The target was the molybdopterin synthase sulfur carrier subunit from Synergistota.

Its sequence: MIKVLFFASIRERTMEKETEVEGAPATMEALLRLLCTRYGPDFEAEVFDGGSLSSRLIILVNGRHIAHTGGPGTPLRDGDTVAVFPLIGGG

The starting nanobody, numbered sequentially like the target: QLQLVESGGGLVQAGGSMRLSCAASGFSDDYIMGWHRQAPGKQRELVAKIDGSSTYYNDSVKGRFTISRDNTKNTVYLQMNSLKVEDTAVYYCVARKRYLENGEVYWGQGTQVTVSS

Co-folded model of the target and the binder:
């Protein structure tokens, strides 16, 4: 079970504050693709830009930014907590 | 207090239609409104969302479901056509104020939709 927390304008896309993901997706990109099926194209457009992870997001795994853990390839494990934020200063 | 109250759920045969209603008194037009659903043993998913004149649908329901909003009645609707057994779930009305950082997401109590073959 991976816990996912949504913050700020991300909640406009998901219409919920948090969710849980079973099945232990192996990487951050796999997790995000699964969430796109749950929340639809509005969420997908926020997360991906031209097929690549949007630079307008901040994603933490257990409090660490994924830029330090492998970006979209960041490995995920059962019990991980993922937090998704928009980059500050956007409108 | 702000409240969301769903109605219109029940039993329907596959291929049939049903309209869910959500009484949304106190929710002005600066709220984004939507519907989540949770099937037995499955994770909750966002079915549809309406933000002003813009509507968004999950791919699993696109072309079959229509969300609409009547601000004069403070009511949000989900028209569900061509229903499938897979659409069986508890449906929750949800609301969130547009642009409010870390704003609350309001939830209804849910209404059961059961689609029989």
């Amino acid at each position: 079970m991976i816990k996912v927390l949504f913050f700020a304008s991300i909640r406009e896309r998901t219409m919920e504050k948090e969710t849980e993901v079973e099945g232990a997706p192996a990487t951050m990109e796999a997790l995000l693709r699964l969430l796109c099926t749950r929340y639809g194209p509005d969420f997908e457009a926020e997360v991906f830009d031209g097929g690549s992870l949007s630079s307008r997001l901040i994603i933490l795994v257990n409090g660490r930014h994924i830029a330090h853990t492998g970006g979209p390839g960041t490995p995920l494990r059962d019990g991980d907590t993922v937090a998704v934020f928009p980059l500050i200063g956007g409108g | 207090q702000l409240q969301l109250v769903e109605s219109g759920g029940g039993l329907v045969q596959a291929g049939g239609s049903m309209r869910l209603s959500c009484a949304a008194s106190g929710f002005s037009d600066d709220y984004i409104m939507g519907w989540h659903r949770q099937a037995p043993g499955k994770q909750r998913e966002l079915v549809a969302k309406i933000d002003g004149s813009s509507t968004y649908y999950n791919d699993s329901v696109k072309g079959r479901f229509t969300i609409s909003r009547d601000n004069t009645k403070n009511t949000v609707y989900l028209q569900m056509n061509s229903l499938k057994v897979e659409d069986t779930a508890v449906y929750y009305c949800v609301a969130r104020k547009r642009y409010l950082e870390n704003g609350e997401v309001y939830w209804g109590q849910g209404t059961q939709v059961t689609v029989s073959s």

All the structures and binding effects here were computed, and it would take experiments to confirm them.

As for the first mutant, tryptophan in place of Gly103 in the binder's CDR3, predicted binding ended up far worse. The glycine had only grazed the target's Arg11, and the mutant could not be placed reliably on the target. Perhaps this loop had no room for a large ring.

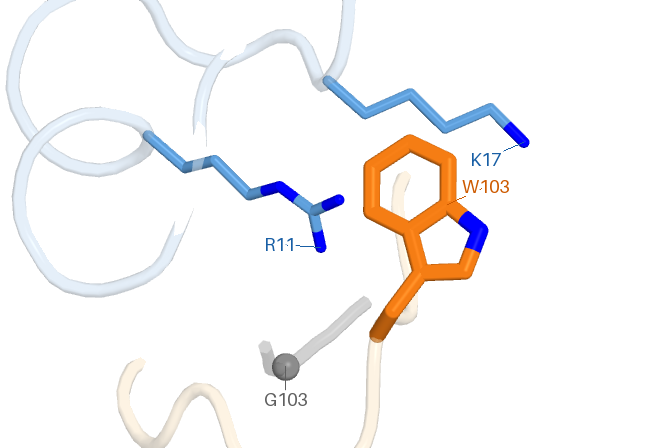
Tryptophan (orange) in place of Gly103 (gray), with target Arg11 and Lys17 in blue. In every panel, a dashed line is a polar contact in that particular model; the text counts only contacts that most of the models share.

Honestly, the mutant with leucine in place of Arg96, also in CDR3, looked like a large improvement in predicted binding. The arginine had made a salt bridge to target Glu12 and a hydrogen bond to the backbone of target Ala8. Leucine gave up both but still rested against the target's Arg11, Glu12 and Met15, while binder Val105 picked up target Lys17. A compact hydrocarbon probably suited the methionine's surroundings better than a partly buried charge. This became the current lead.

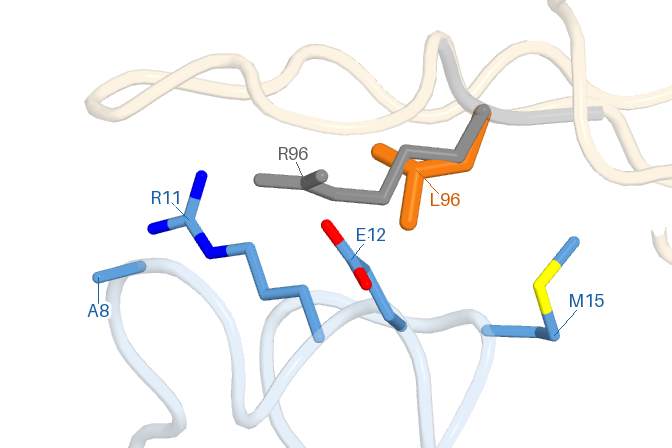
Leucine in place of Arg96, with target Ala8, Arg11, Glu12 and Met15.

With aspartate in place of Asn58, leucine in place of Lys97 and methionine in place of Val105, the modelled binder seemed to bind far less strongly than the current lead. Position 97 still had no stable partner, and position 105 kept its neighbors. But position 58, in CDR2, lost its hydrogen bonds to the backbone of target Thr37 and Arg38, and three framework residues let go of that arginine, making aspartate the likeliest cause.

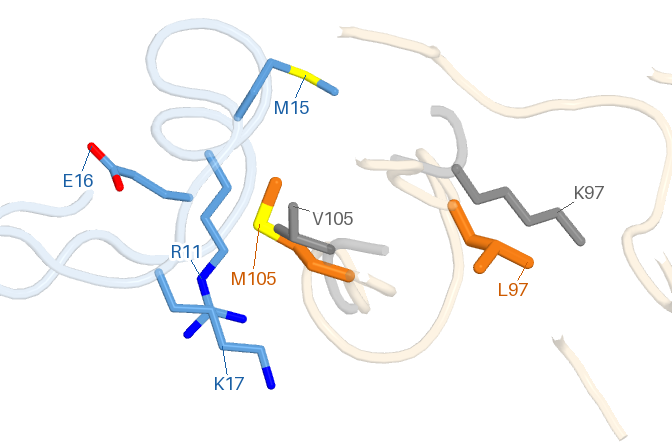
Methionine in place of Val105 and leucine in place of Lys97, with target Arg11, Met15, Glu16 and Lys17.

Phenylalanine in place of Gly34, in CDR1, left a far weaker predicted binder, with no dependable binding arrangement. The glycine had lain just within reach of target Met15, so a ring may have taken space the methionine needed.

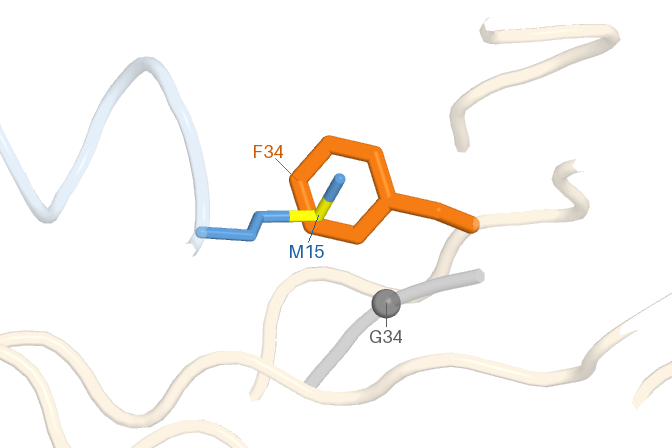
Phenylalanine in place of Gly34, with target Met15.

Aspartate in place of Asn58, alanine in place of Val94 and glycine in place of Leu96 sharply weakened predicted binding. No trustworthy complex emerged. Besides changing the hydrogen-bonding asparagine, this trimmed two CDR3 side chains that had covered target Met15, so the blame could not be divided.

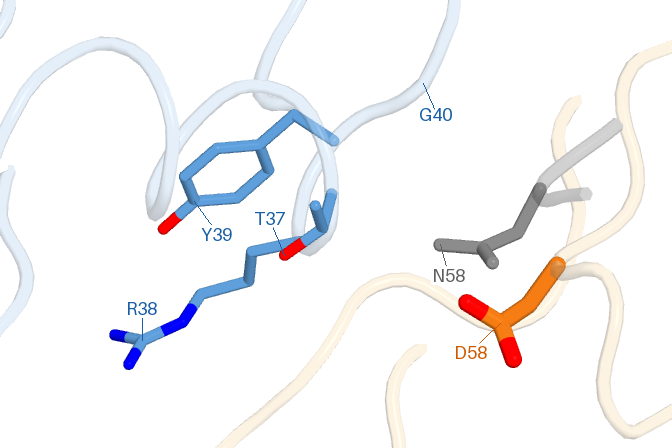
Aspartate in place of Asn58, with target Thr37 through Gly40.

As for alanine in place of Val94, leucine in place of Arg98 and phenylalanine in place of Val105, computed binding ended up far worse, and the binder's position was uncertain. The arginine had hardly reached target Glu12, whereas both valines had pressed against target Met15. Shrinking one and enlarging the other plausibly spoiled that fit.

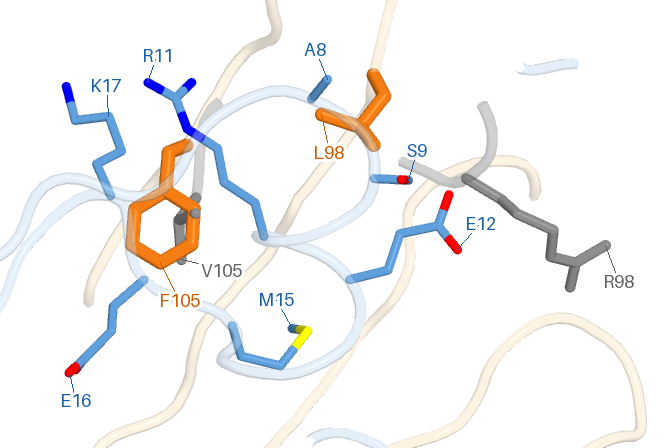
Phenylalanine in place of Val105 and leucine in place of Arg98, with target residues including Glu12, Met15, Glu16 and Lys17.

Honestly, phenylalanine in place of Lys49 with alanine in place of Tyr56 looked like a big step backward in the prediction, which gave no convincing complex. Both original CDR2 residues had touched target Asp42. The lysine had formed a salt bridge with it and a hydrogen bond to the backbone of target Glu12, and a phenyl ring could supply neither.

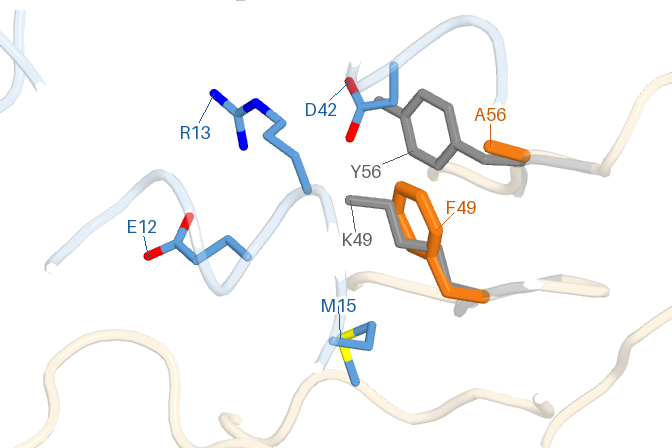
Phenylalanine in place of Lys49 and alanine in place of Tyr56, laid onto the earlier design's pose, with target Glu12, Arg13, Met15 and Asp42.

The mutant with asparagine in place of Tyr56, aspartate in place of Val94 and histidine in place of Glu101 seemed, as modelled, to bind far less strongly than the current lead. The histidine gained a backbone hydrogen bond to target Ala8, but binder His36 and Lys49 lost their bonds to the backbone of target Met15 and Glu12, respectively. Positions 56 and 94 kept their neighbors, which put a charged aspartate against the nonpolar methionine, probably at a cost.

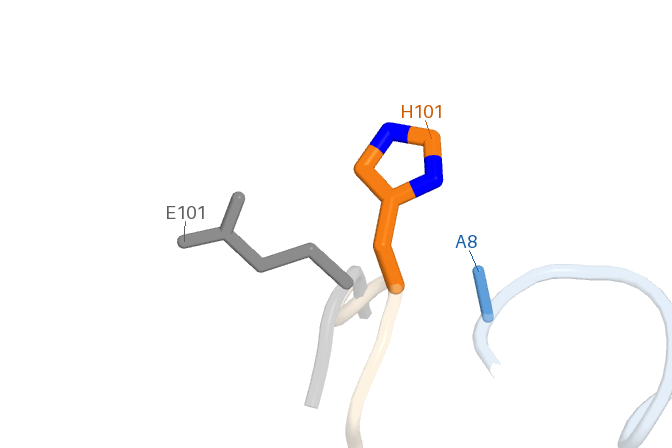
Histidine in place of Glu101, with target Ala8.

Histidine in place of Arg98 left an about equally good predicted binder and was not kept. A glancing contact with target Glu12 became a hydrogen bond, which may have been worth little more than the bonds to water it replaced.

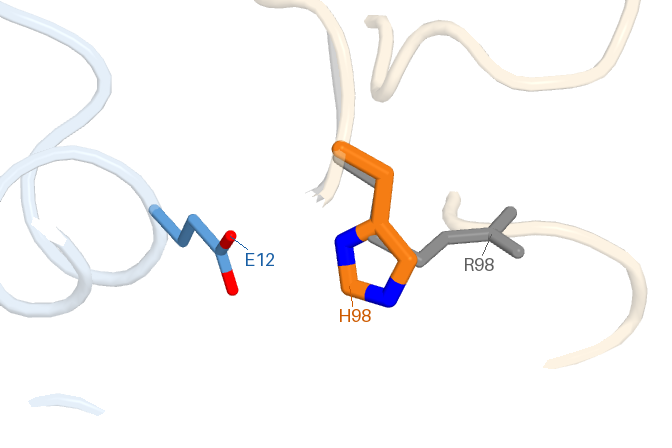
Histidine in place of Arg98, with target Glu12.

Aspartate in place of Asn58 plus alanine in place of Val94 greatly weakened computed binding. The hydrogen bonds to target Thr37 and Arg38 disappeared, including one from the backbone of binder Leu46, and the shorter alanine scarcely reached target Met15. Two parts of the interface had loosened together.

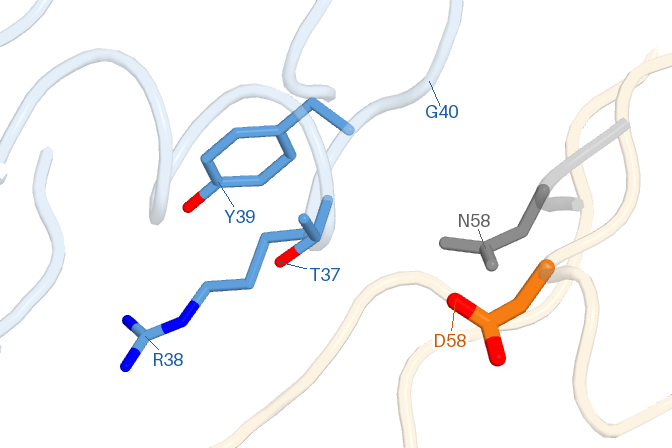
Aspartate in place of Asn58, with target Thr37, Arg38, Tyr39 and Gly40.

As for leucine in place of Met33, aspartate in place of Asn58 and alanine in place of Val94, predicted binding ended up far below the current lead's. Position 33, in CDR1, only brushed target Met15 either way. Position 58 again lost its hydrogen bonds, and the target methionine lost both the valine's packing and its bond to binder His36.

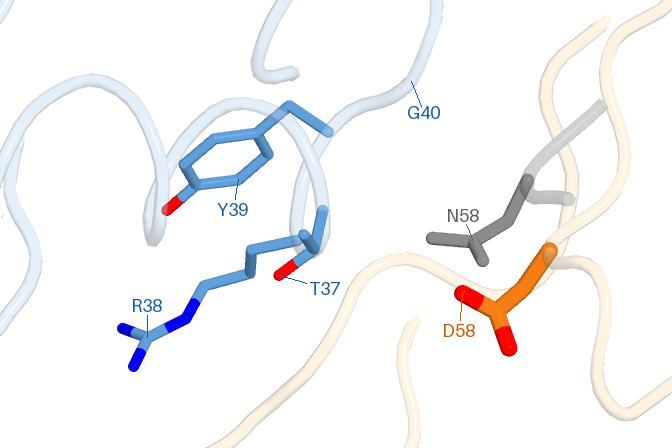
Aspartate in place of Asn58, shown with the target's Thr37 to Gly40 stretch.

Honestly, leucine in place of Met33 with aspartate in place of Asn58 looked like a large predicted setback too. Binder Val94 was intact this time, yet position 58 and binder Leu46 still lost their bonds to the target backbone. With position 33 remaining marginal, suspicion again fell on the aspartate.

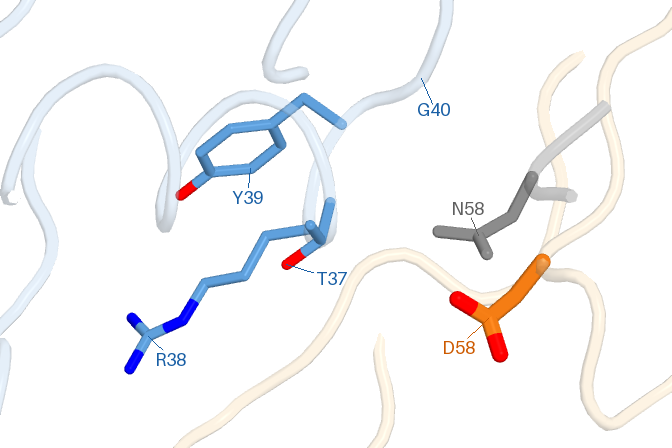
Target Thr37 through Gly40, with aspartate in place of the binder's Asn58.

With aspartate in place of Lys49, the modelled nanobody seemed to bind far less strongly than the current lead and found no reliable position. The lysine had sat near target Arg13, a like charge, so an acid might have sounded sensible. But its salt bridge to target Asp42 and its bond to the backbone of target Glu12 apparently mattered more.

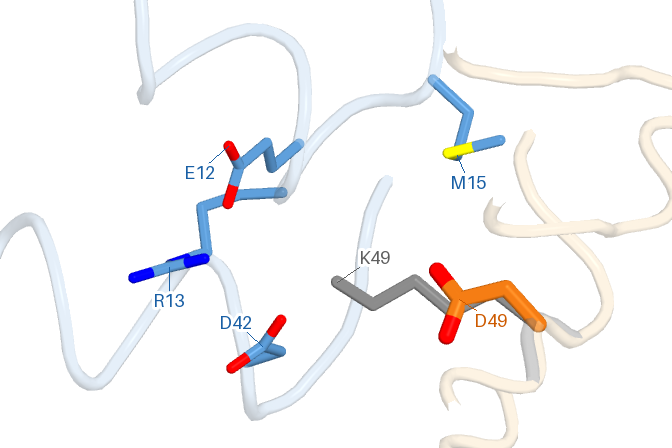
Aspartate in place of Lys49, laid onto the earlier design's pose, with target Glu12, Arg13, Met15 and Asp42.

Tyrosines in place of both Ile32 and Val105 left a far weaker predicted binder, without a credible complex. Both original side chains had flanked target Met15, and the bulky rings may have overcrowded it, although neither was tried alone.

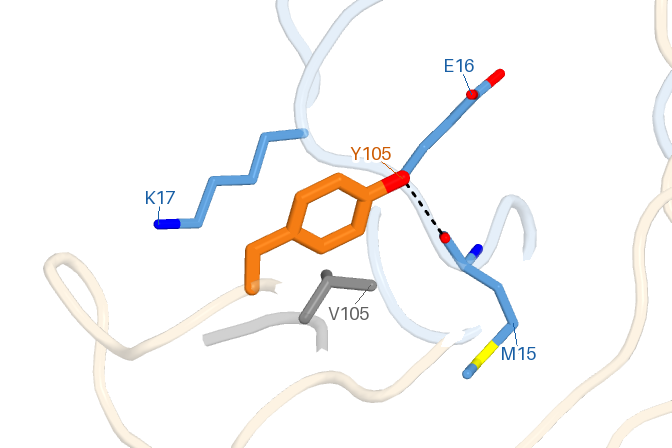
Tyrosine in place of Val105, with target Met15, Glu16 and Lys17.

Valine in place of Tyr56 with aspartate in place of Glu101 improved predicted binding. Valine kept the contact with target Asp42 and added target Pro41, a natural partner for a small nonpolar side chain. Position 101 lost its faint touch on target Ala8, while binder Arg98 settled against target Glu12. Neither replacement could claim sole credit, and both went into the current lead.

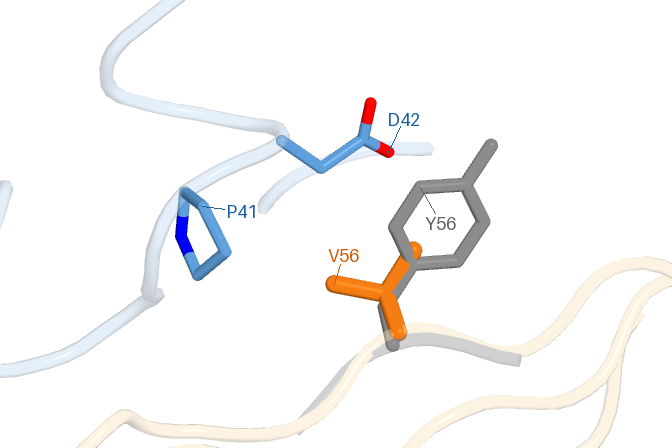
Valine in place of Tyr56, with target Pro41 and Asp42.

As for tryptophan in place of Gly103 on this new lead, predicted binding ended up about the same, and the replacement was not kept. The backbone retained a hydrogen bond to target Arg11, while the tryptophan lay across the target's Ala8, Ser9, Arg11 and Glu12 and hydrogen-bonded to that glutamate. The intervening replacements had apparently made it tolerable, but the contacts did not explain why it brought no gain.

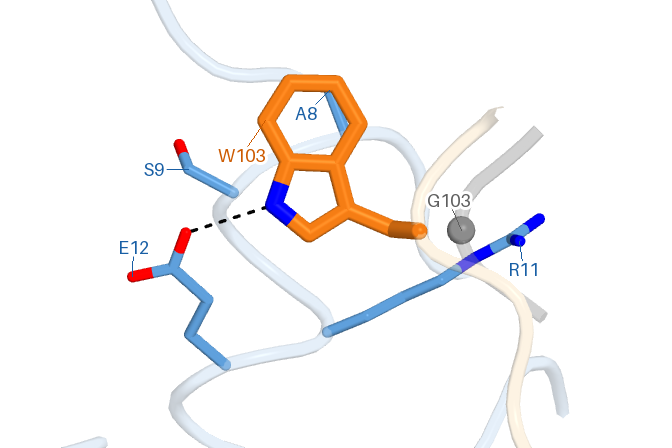
Tryptophan in place of Gly103, with target Ala8, Ser9, Arg11 and Glu12.

Honestly, the mutant with isoleucine in place of Met33, aspartate in place of Asn102 and tryptophan in place of Gly103 looked like a predicted improvement, and it became the current lead. Position 33 still only skimmed target Met15, and position 102 kept its backbone bond to target Arg11. The tryptophan made the contacts just described and also reached target Gly90. Since it had been neutral alone, its companions presumably mattered, perhaps by placing a negative charge near that arginine.

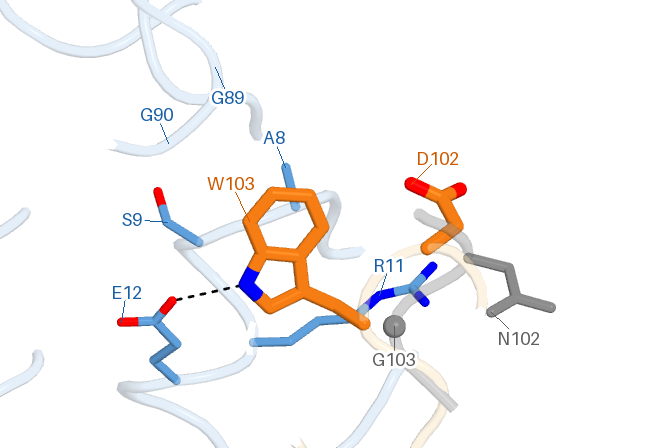
Tryptophan in place of Gly103 and aspartate in place of Asn102, with target Ala8, Ser9, Arg11, Glu12, Gly89 and Gly90.

With only aspartate in place of Asn58, the modelled binder seemed to bind far less strongly than the current lead. The hydrogen bonds to the backbone of target Thr37 and Arg38 vanished. The likely reason was that asparagine's amide could donate hydrogen bonds to backbone carbonyls, while the similarly sized carboxylate could not.

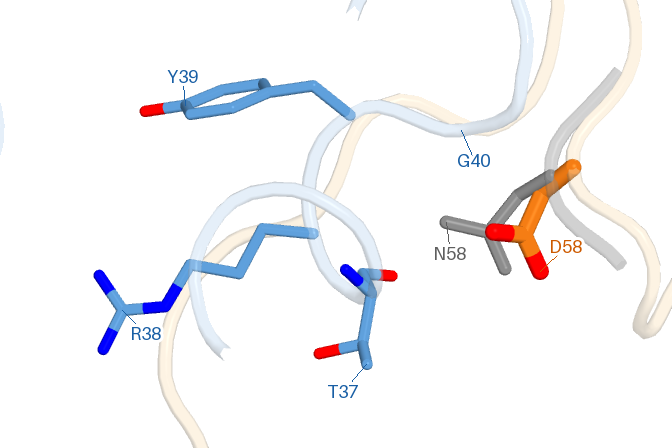
Aspartate in place of Asn58, drawn with target Thr37, Arg38, Tyr39 and Gly40.

So the best design carried Ile33, Val56, Leu96, Asp101, Asp102 and Trp103. It had a confidently modelled interface and was predicted to bind far better than the start.

Its sequence: QLQLVESGGGLVQAGGSMRLSCAASGFSDDYIIGWHRQAPGKQRELVAKIDGSSTVYNDSVKGRFTISRDNTKNTVYLQMNSLKVEDTAVYYCVALKRYLDDWEVYWGQGTQVTVSS

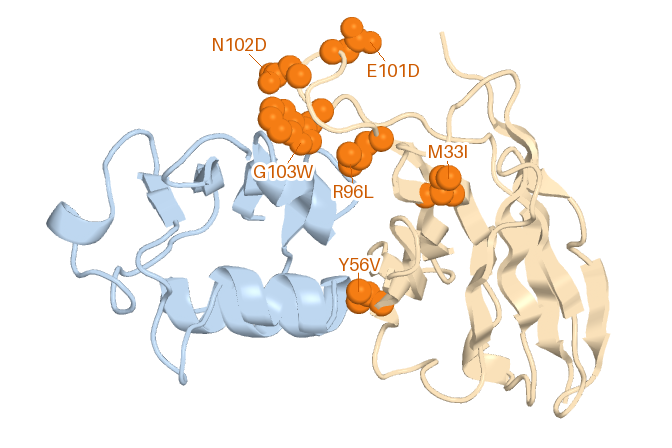
The whole final complex, target in pale blue and binder in pale orange, with side chains that differ from the start as orange spheres.

What, then, did this target want? Around its Met15, the predictions favored compact nonpolar side chains: the binder's Ile32, Leu46, Val94, Val105 and especially Leu96, with Gly34 leaving room. They also favored hydrogen bonds to the target backbone from binder His36, Lys49 and Asn58, with that lysine's positive charge paired to target Asp42. Binder Val56 against target Pro41, and binder Trp103 across the target's Ala8 to Glu12 stretch, were favored only as parts of combinations.

The predictions went against aspartate at binder position 49 or 58, arginine at 96 and phenylalanine at 34, and against combinations that shrank, charged or put aromatic rings among the nonpolar side chains around the target's methionine. Keeping that snug fit and its polar anchors appeared to count for more than simply adding contacts.